# Side-chain replacements in an antibody Fv against a Chitinophaga VOC family protein

The target was a VOC family protein from Chitinophaga, and the sequence used may represent a single domain of it.

Target sequence: MTTVNKPAGSNTVSPYFIVNDGEKFLGFLKDVLGATENGVYRSDDGQIIHAQLRMGDDGGIMFGVAKPEWPAETGSVFVYVGDTDGIYKKALAQGSESRQAPEDKDYGRAAGFRDPFGNTWWITQV

The binder was an antibody Fv, with a heavy chain (HC) and a light chain (LC).

Starting design: VH: QVQLQESGPGLVKPSETLSLTCSVSGASIKNRPWIWIRQPAGKGLEWIGRFLDEGNTVYNPSLRSRVTMSVDTSKNQFSLKLTSVTAADTAVYYCARGKFLLYFVTGIEYWGQGTLVTVSS VL: DIQMTQSPATLSASVGDRVSITCRASQSISDWLAWYQQKPGKAPKLLIYKAKYLESGVPSRFSGSGSGSEFTLTISSLQPDDFAIYYCQQDDSYPFTFGQGTKVEIK

The two are predicted to dock like this:
């Protein structure tokens, strides 16, 4: 398998989100999905420009804050989690819209929600 | 207000090393793209290089063998060294900060006032 | 290296005139182009980034247009403060090269 040069702690593939409210999205990732910061670039007045986060032991995501020259874009991701019901409840408490309430499936306990930024999160506890 | 100020010797002898330091005030030096540009008298601008961190630095290929940039976060300063100088290296040297758009660097948003470095015997 | 060529080299104009400066790249740079203003004895100042977006604090009489390999900086009504040298710069591919400059001077 061919390896590629990349910065330490980076994944070969990272979802990149573009959102209108960087602090709120950063908080959502940390509080709802348990992400940890791996770099936050800020403007002089402290506004987030770009951020990188780790998720789990082998995943990560990035995001930028929308500008007129690069507007917000929505996406969808699938995440294996340790507590589907807890994460779903936290997501709805922070303004997410349900797409699938927690339900036992043959592949695990699954749920889905659309976050306040327009992204869809499909989560599954195995 | 963000301010950048170049400092260093105004006169450098041929074959020696040109060394400049940029002091940054009004903003942290961390997690920002730092740039050196030079302008020979009566001529246009030449981009020298950009430092983001030690693993993410890019130099102009025409200068790569002679140029080194570094950052001292404890002093909120970044530096330029150019070795083996000749009269062709005489120019006004500017330190600068690049603008981020998402994770891209586009445009040079803050410039120092410039410092003339003359290479002469 | 991507070569950036500006025209004209010198532009004589009066206050109130509409003036335009052209910048051509030796290959496509999409819209990765910036414009700068430089007054005598001073550092350049960013006017436009990403071909058409005004930097904060830049008067709306400045505008940028173009994509690919040809770009234009326009000053809709020239003011006394606008007599300066203007440079374009591509920031698509390293090294980030500048045009040779266009001097806008009073007629």
């Amino acid at each position: 398998m061919t390896t590629v040069n990349k910065p330490a702690g980076s994944n070969t593939v990272s979802p990149y989100f573009i959102v209108n409210d960087g602090e709120k999205f950063l908080g959502f990732l940390k509080d709802v999905l348990g992400a940890t910061e791996n770099g936050v670039y800020r403007s002089d007045d402290g506004q987030i420009i770009h951020a990188q986060l780790r998720m789990g032991d082998d995943g990560g995501i990035m995001f930028g804050v929308a500008k007129p020259e690069w507007p917000a874009e929505t996406g969808s991701v699938f995440v294996y989690v340790g507590d589907t019901d807890g994460i779903y409840k936290k997501a709805l408490a922070q303004g997410s819209e349900s797409r699938q309430a927690p339900e036992d499936k043959d592949y695990g306990r699954a749920a889905g929600f659309r976050d306040p930024f327009g992204n869809t999160w499909w989560i599954t506890q195995v | 207000q963000v301010q950048l100020q170049e400092s260093g010797p105004g006169l450098v002898k041929p074959s020696e090393t040109l060394s400049l330091t940029c002091s940054v005030s009004g903003a942290s030096i961390k997690n920002r793209p730092w740039i050196w540009i030079r302008q020979p008298a009566g001529k246009g601008l030449e981009w020298i290089g950009r430092f983001l961190d030690e693993g993410n630095t890019v130099y102009n290929p025409s200068l790569r063998s002679r140029v080194t940039m570094s950052v001292d976060t404890s002093k909120n300063q970044f530096s330029l060294k150019l070795t083996s100088v000749t009269a062709a290296d005489t120019a006004v040297y500017y330190c600068a900060r690049g603008k981020f758009l998402l994770y891209f660097v586009t445009g040079i948003e803050y410039w120092g006032q410039g410092t003339l470095v003359t290479v002469s015997s | 290296d991507i070569q950036m060529t500006q025209s004209p080299a010198t532009l004589s104009a009066s206050v109130g005139d509409r003036v335009s400066i052209t910048c051509r790249a030796s290959q496509s740079i999409s819209d990765w182009l910036a414009w700068y203003q430089q007054k005598p004895g001073k550092a350049p100042k960013l006017l436009i980034y990403k071909a058409k977006y005004l930097e904060s604090g830049v008067p709306s009489r400045f505008s940028g247009s173009g994509s690919g390999s040809e770009f234009t900086l326009t000053i809709s009504s020239l003011q006394p403060d606008d007599f300066a040298i203007y440079y374009c710069q591509q920031d698509d591919s390293y090294p980030f090269t500048f045009g040779q400059g266009t001097k806008v001077e009073i007629k």

The site included strand residues Y16, I18, G39 to S43, I49, H50, Q52, M62 and G64, and loop residues P7, D44 and K67 to W70. Numbering runs sequentially along each chain, not by an antibody scheme. Binder residues are marked HC or LC, and unmarked residues belong to the target.

Nothing was measured: every structure, contact and outcome here came from a prediction model. Each mutant was built on the running best, initially the starting design, and compared with it.

## HC N to Y at position 31

Replacing N with Y at HC position 31, in CDR-H1, left the score about level. The asparagine had rested against Y41, and the larger tyrosine reached G39 as well. The extra reach brought no clear benefit, so the starting design stayed.

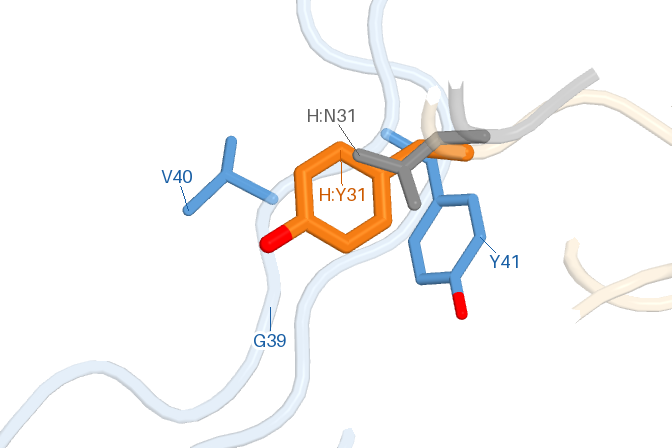
HC N to Y at position 31 near G39, V40 and Y41, with the old side chain gray, the new one orange and target residues blue. The close-ups each come from a single predicted structure, whose polar contacts are dashed; a bond that most other predictions lack is treated as absent in the text.

## HC N to Y at 31 and L to W at 102; LC Y to N at 49

This mutant combined N to Y at HC position 31, L to W at HC 102 and Y to N at LC 49. It was far inferior by the score and was discarded. HC L102 had touched I18, G64 and W70, and LC Y49 had hydrogen-bonded to E69. No reliable pose emerged for the mutant. Since HC Y31 had been tolerated alone, crowding by tryptophan or loss of the E69 bond seemed likelier causes.

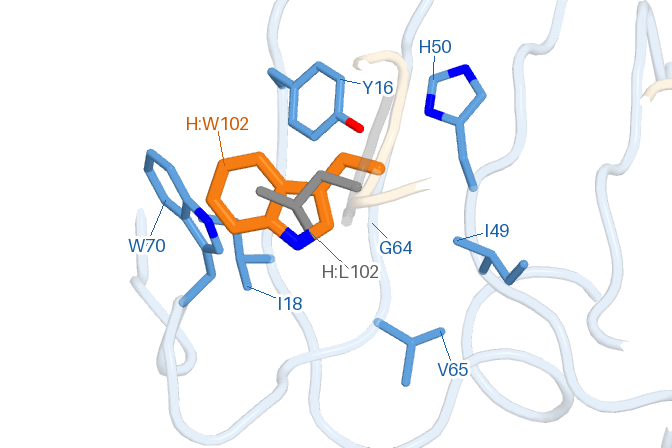
HC L to W at position 102, with Y16, I18, G64 and W70.

## HC R to Q at position 32

The score was essentially unchanged by R to Q at HC position 32, which was not kept. In CDR-H1, the arginine had formed a salt bridge with D44 and hydrogen bonds to the backbone of R42 and S43. Glutamine retained only the R42 bond, suggesting that a long, neutral hydrogen-bond donor could suffice here.

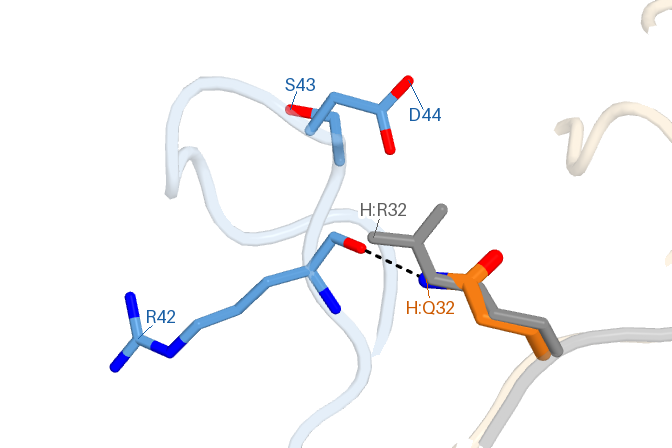
HC R to Q at position 32, with R42, S43 and D44.

## HC F to L at position 100

With F to L at HC position 100, in CDR-H3, the mutant was superior by the score and became the running best. Both side chains lay against Y41 and I49, but nearby HC Y103 gained contact with Y41 and a hydrogen bond to Q52. The smaller leucine may have preserved the hydrophobic fit while letting the loop settle closer.

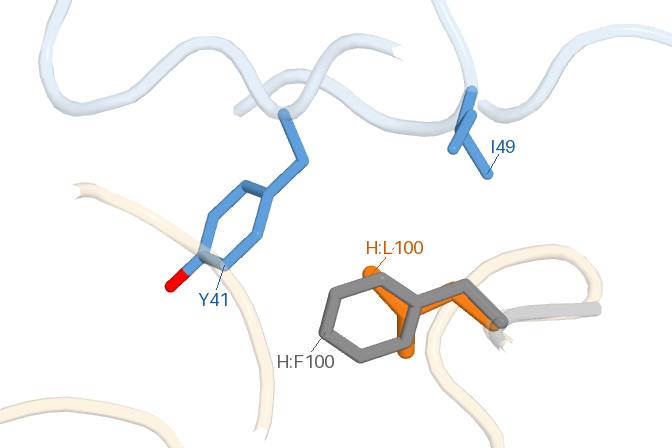
HC F to L at position 100, with Y41 and I49.

## HC R to G at 32; LC K to R at 50 and Y to I at 53

R to G at HC position 32, K to R at LC 50 and Y to I at LC 53 together gave an inferior score and were dropped. Glycine gave up the bonds to R42 and D44. LC R50 only grazed E69 and W70, where lysine had leaned on W70, while LC I53 still met E69. HC N56 gained contact with P7, but HC N31 lost V40 and Y41, and HC Y103 lost Y41. Removing the arginine may have loosened this edge of the interface, though its effect was not isolated.

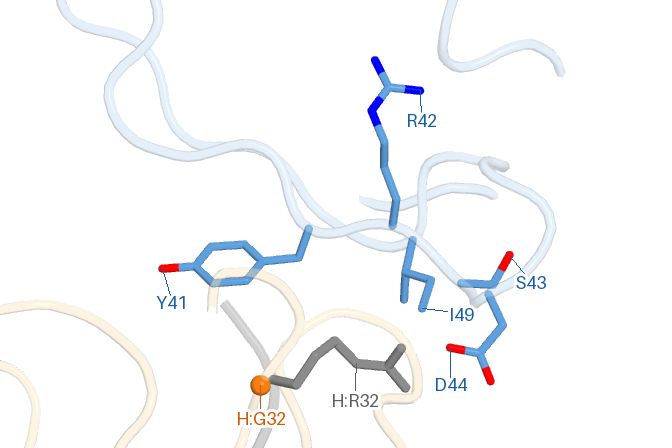
HC R to G at position 32, with Y41, R42, S43 and D44.

## HC L to S at position 102

Changing L to S at HC position 102, in CDR-H3, was inferior by the score, so leucine stayed. It had nestled among Y16, I18, G64 and W70, whereas serine reached only Y16. HC Y103 also lost its bond to Q52. A small polar side chain probably left this hydrophobic patch underfilled.

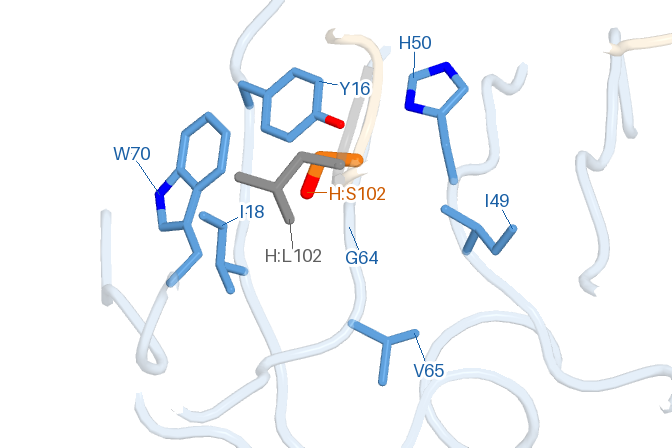
HC L to S at position 102, with Y16, I18, G64 and W70.

## HC R to N at 32 and R to F at 97; LC Y to W at 53

A mutant carrying R to N at HC position 32, R to F at HC 97 and Y to W at LC 53 scored as inferior and was set aside. Both arginines had formed salt bridges with D44. HC N32 merely brushed Y41 and R42, and HC F97 made no lasting contact. LC W53 added P68 to its E69 contact, but HC Y103 lost Y41 and Q52. Leaving D44 without a positive partner was a plausible cause.

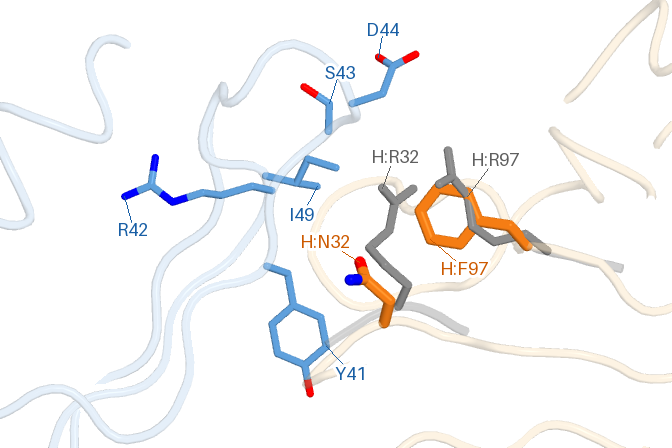
HC R to N at position 32 and R to F at 97, with Y41, R42 and D44.

## LC W to L at position 32

W to L at LC position 32, in CDR-L1, made no appreciable difference to the score and was not adopted. Tryptophan had touched W70, while leucine had no persistent contact with the target. This aromatic pairing appeared dispensable, perhaps because CDR-H3 also covered W70.

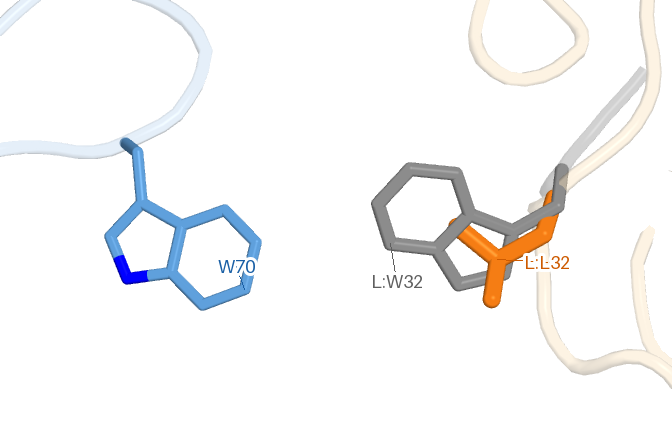
LC W to L at position 32, with W70.

## HC R to F at 32, L to Q at 52 and R to I at 97

R to F at HC position 32, L to Q at HC 52 and R to I at HC 97 produced an inferior mutant, leaving the running best in place. In CDR-H2, HC Q52 kept the leucine's contact with Y41 and added a hydrogen bond to it. However, HC F32 only skimmed Y41 and R42, HC I97 had no stable contact, and HC Y103 again lost Y41 and Q52. The loss of both salt bridges to D44 may have outweighed the new bond.

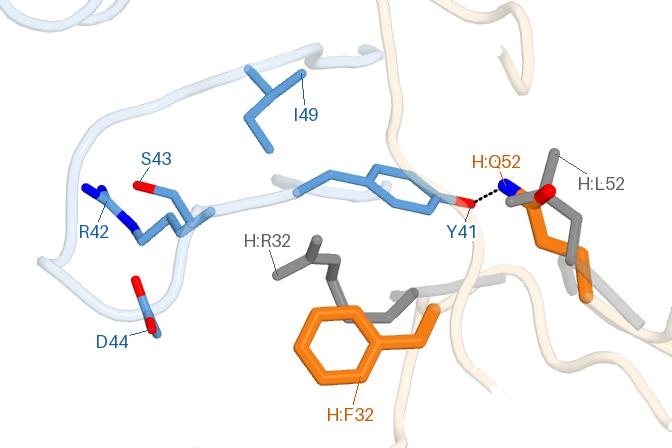
HC R to F at position 32 and L to Q at 52, with Y41, R42 and D44.

## HC N to Y at 31 and I to V at 108; LC F to W at 96

N to Y at HC position 31 returned alongside I to V at HC 108 and F to W at LC 96. The combination was superior by the score, and all three were carried forward. HC Y31 traded the asparagine's hydrogen bond to the V40 backbone for broad contact with G39, V40 and Y41, while HC L101 lost W70. The other two positions, in CDR-H3 and CDR-L3, had no consistent target contact before or after. Tyrosine alone had been neutral in the starting design, so the gain could not be assigned to it.

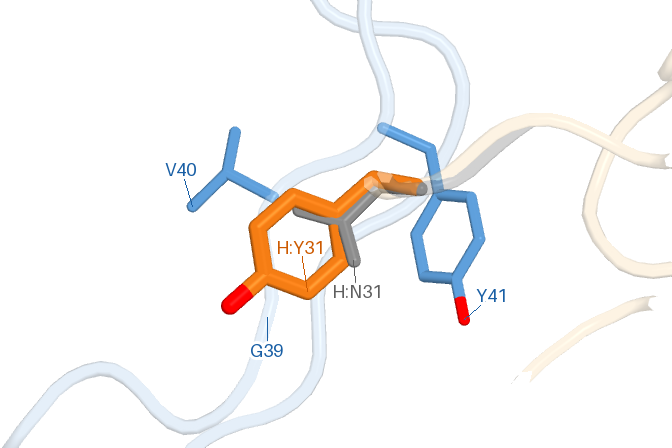
HC N to Y at position 31, with G39, V40 and Y41.

## HC I to V at 29, D to E at 53 and T to P at 106

The mutant with I to V at HC position 29, D to E at HC 53 and T to P at HC 106 proved superior and took over as the running best. In CDR-H2, the longer glutamate kept the aspartate's hydrogen bond to Y41 and also reached P7. HC Y103 lost contact with Y41. HC positions 29 and 106 engaged the target in neither design, though proline might have stiffened CDR-H3. No replacement could be credited individually.

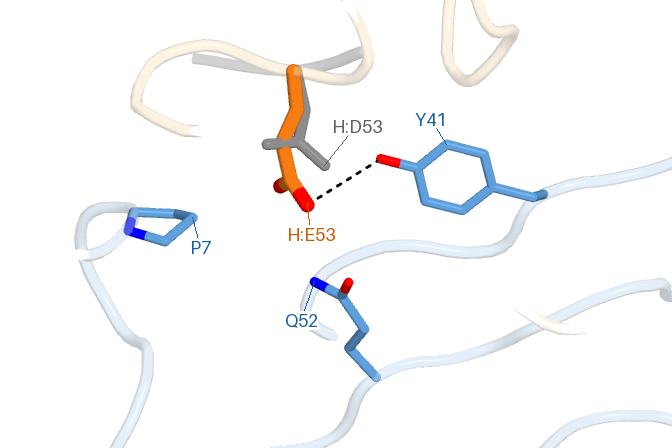
HC D to E at position 53, with P7, Y41 and Q52.

## HC Y to F at 31 and L to F at 52; LC Y to A at 49

An inferior score followed Y to F at HC position 31, L to F at HC 52 and Y to A at LC 49, and none was retained. HC F31 kept G39 and Y41 but lost V40, while HC F52 touched Y41 as leucine had. LC A49 lost the hydrogen bond and contact with E69. LC Y53 picked up P68, and HC R32 lost its bond to S43. The missing E69 bond offered one possible explanation.

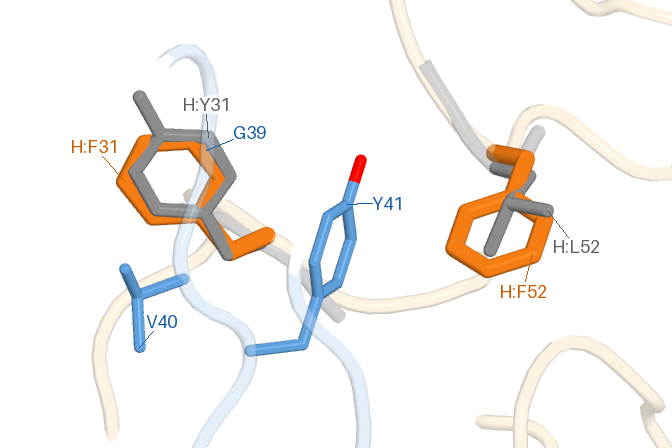
HC Y to F at position 31 and L to F at 52, with G39, V40 and Y41.

## HC Y to Q at 31, R to N at 32 and Y to R at 103

Together, Y to Q at HC position 31, R to N at HC 32 and Y to R at HC 103 were inferior by the score and were rejected. HC Q31 kept only Y41, HC N32 gave up the bonds to R42, S43 and D44, and HC E53 lost P7. In CDR-H3, HC R103 preserved the tyrosine's contacts with Y16 and H50, including a backbone hydrogen bond to Y16, but lost M62 and the bond to Q52. Any of these losses could have contributed.

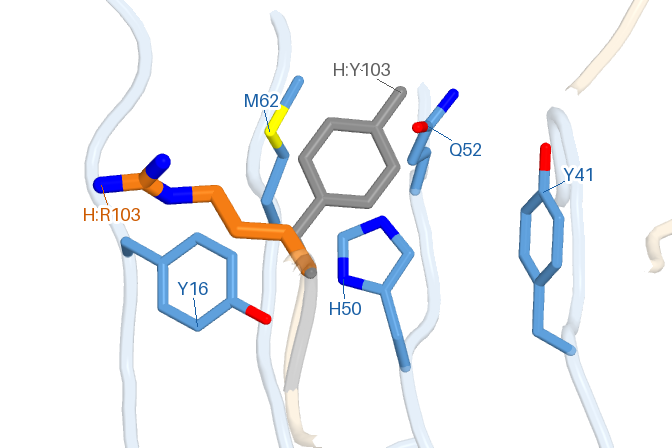
HC Y to R at position 103, with Y16, H50, Q52 and M62.

## HC L to R at position 100

L to R at HC position 100 was far inferior by the score, and leucine remained. Arginine still touched Y41 and I49 and even reached H50, but HC Y103 lost Q52 and M62, and HC R32 lost its bond to S43. A long, charged side chain probably suited this hydrophobic spot poorly and disturbed its neighbours. Of the three residues tried here, compact leucine fared best.

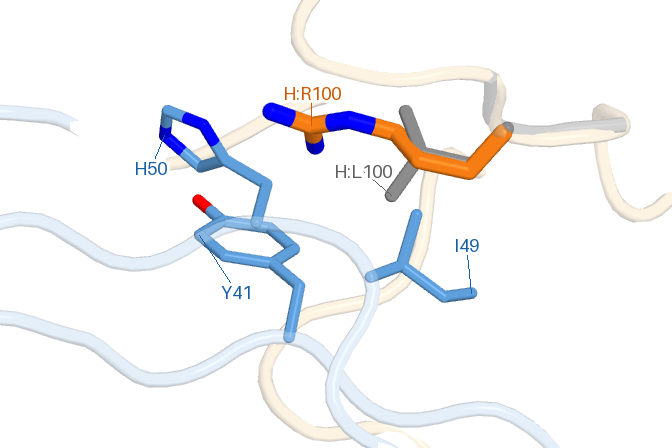
HC L to R at position 100, with Y41, I49 and H50.

## HC A to H at 27 and R to V at 32; LC Y to K at 49

Combining A to H at HC position 27, R to V at HC 32 and Y to K at LC 49 gave a far inferior mutant, which was discarded. HC A27 had been only marginally in touch with D44, whereas HC R32 had bonded to R42, S43 and D44, and LC Y49 to E69. The mutant could not be placed with confidence, so its contacts were unknown. Disrupting polar bonds in both chains at once may have been too costly.

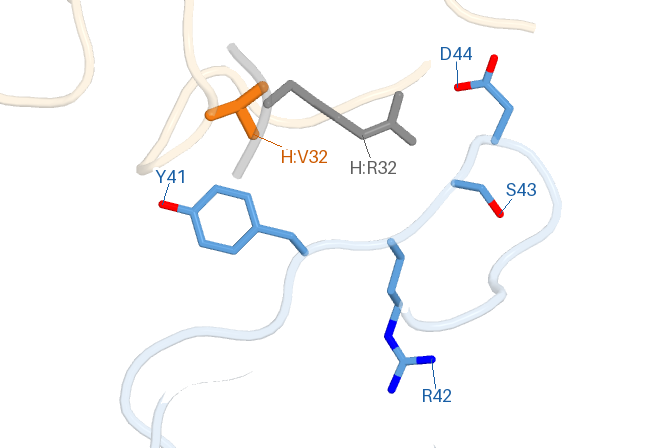
HC R to V at position 32, with the mutant laid onto the earlier design's pose beside R42, S43 and D44.

## HC L to F at position 101

By the score, L to F at HC position 101, in CDR-H3, was inferior, and it was not kept. Phenylalanine retained the leucine's contacts with K67 and E69 and added W70. Meanwhile HC L102 lost Y16, and LC Y49 no longer lay against E69. The bulkier ring seemed to gain its contact at its neighbours' expense.

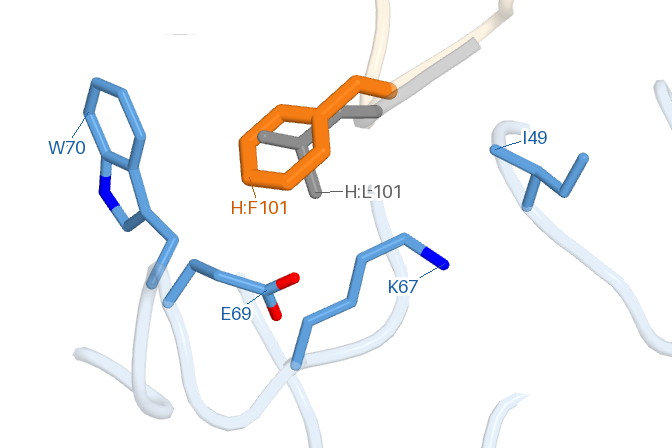
HC L to F at position 101, with K67, E69 and W70.

## LC Y to G at position 49

Y to G at LC position 49, in the framework, also scored as inferior, so tyrosine stayed. Glycine could neither hydrogen-bond to E69 nor rest against it. LC K50 gained contact with E69 and LC Y53 with P68, but HC R32 lost its S43 bond and HC Y103 lost M62. This single replacement suggested that the tyrosine helped seat the Fv, consistent with the inferior mutants carrying N, A or K there.

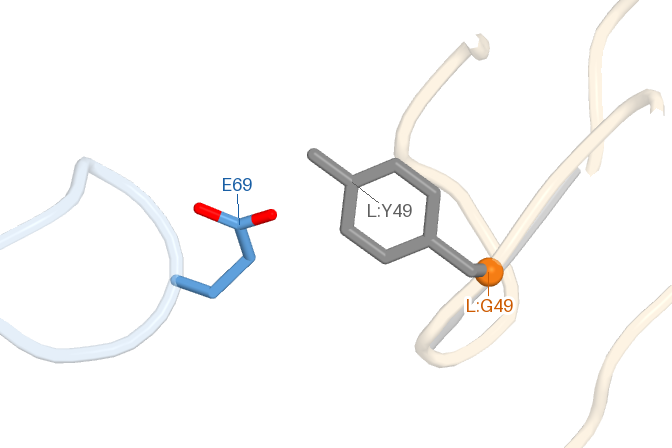
LC Y to G at position 49, with E69.

## The overall best design

The overall best carried HC I to V at position 29, N to Y at 31, D to E at 53, F to L at 100, T to P at 106 and I to V at 108, plus LC F to W at 96. It was far superior to the start by the score, and its interface was predicted with moderate confidence.

Final design: VH: QVQLQESGPGLVKPSETLSLTCSVSGASVKYRPWIWIRQPAGKGLEWIGRFLEEGNTVYNPSLRSRVTMSVDTSKNQFSLKLTSVTAADTAVYYCARGKLLLYFVPGVEYWGQGTLVTVSS VL: DIQMTQSPATLSASVGDRVSITCRASQSISDWLAWYQQKPGKAPKLLIYKAKYLESGVPSRFSGSGSGSEFTLTISSLQPDDFAIYYCQQDDSYPWTFGQGTKVEIK

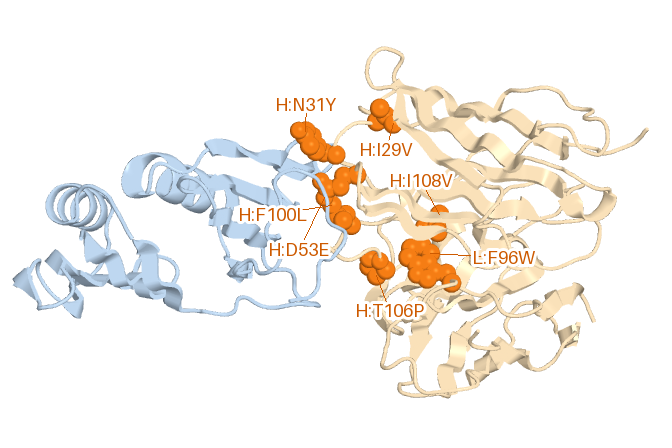
The final complex, with the target pale blue, the binder pale orange and side chains that differ from the start as orange spheres.

## What the predictions favored

The predictions favored an interface centred on CDR-H3, with medium-sized hydrophobic side chains: HC L100 against Y41 and I49, HC L101 against K67 and E69, and HC L102 among Y16, I18, G64 and W70. Beside them, HC Y103 spanned Y16, H50 and M62 and hydrogen-bonded to Q52, while HC F104 met W70.

Around this core, they favored tyrosine at LC 49 for E69, a long hydrogen-bond donor at HC 32 for the R42 backbone, and a positive partner for D44, supplied by HC R97 and HC R32. HC Y31 and HC E53 covered the region around Y41, although they were adopted only in combinations. LC position 32 tolerated a smaller side chain.

The changes to avoid were arginine at HC 100, an aromatic ring at HC 100 or 101, a small polar residue at HC 102, loss of LC Y49 and, less certainly, removal of both arginines facing D44. Added contacts were not enough when they came at the cost of neighbouring ones.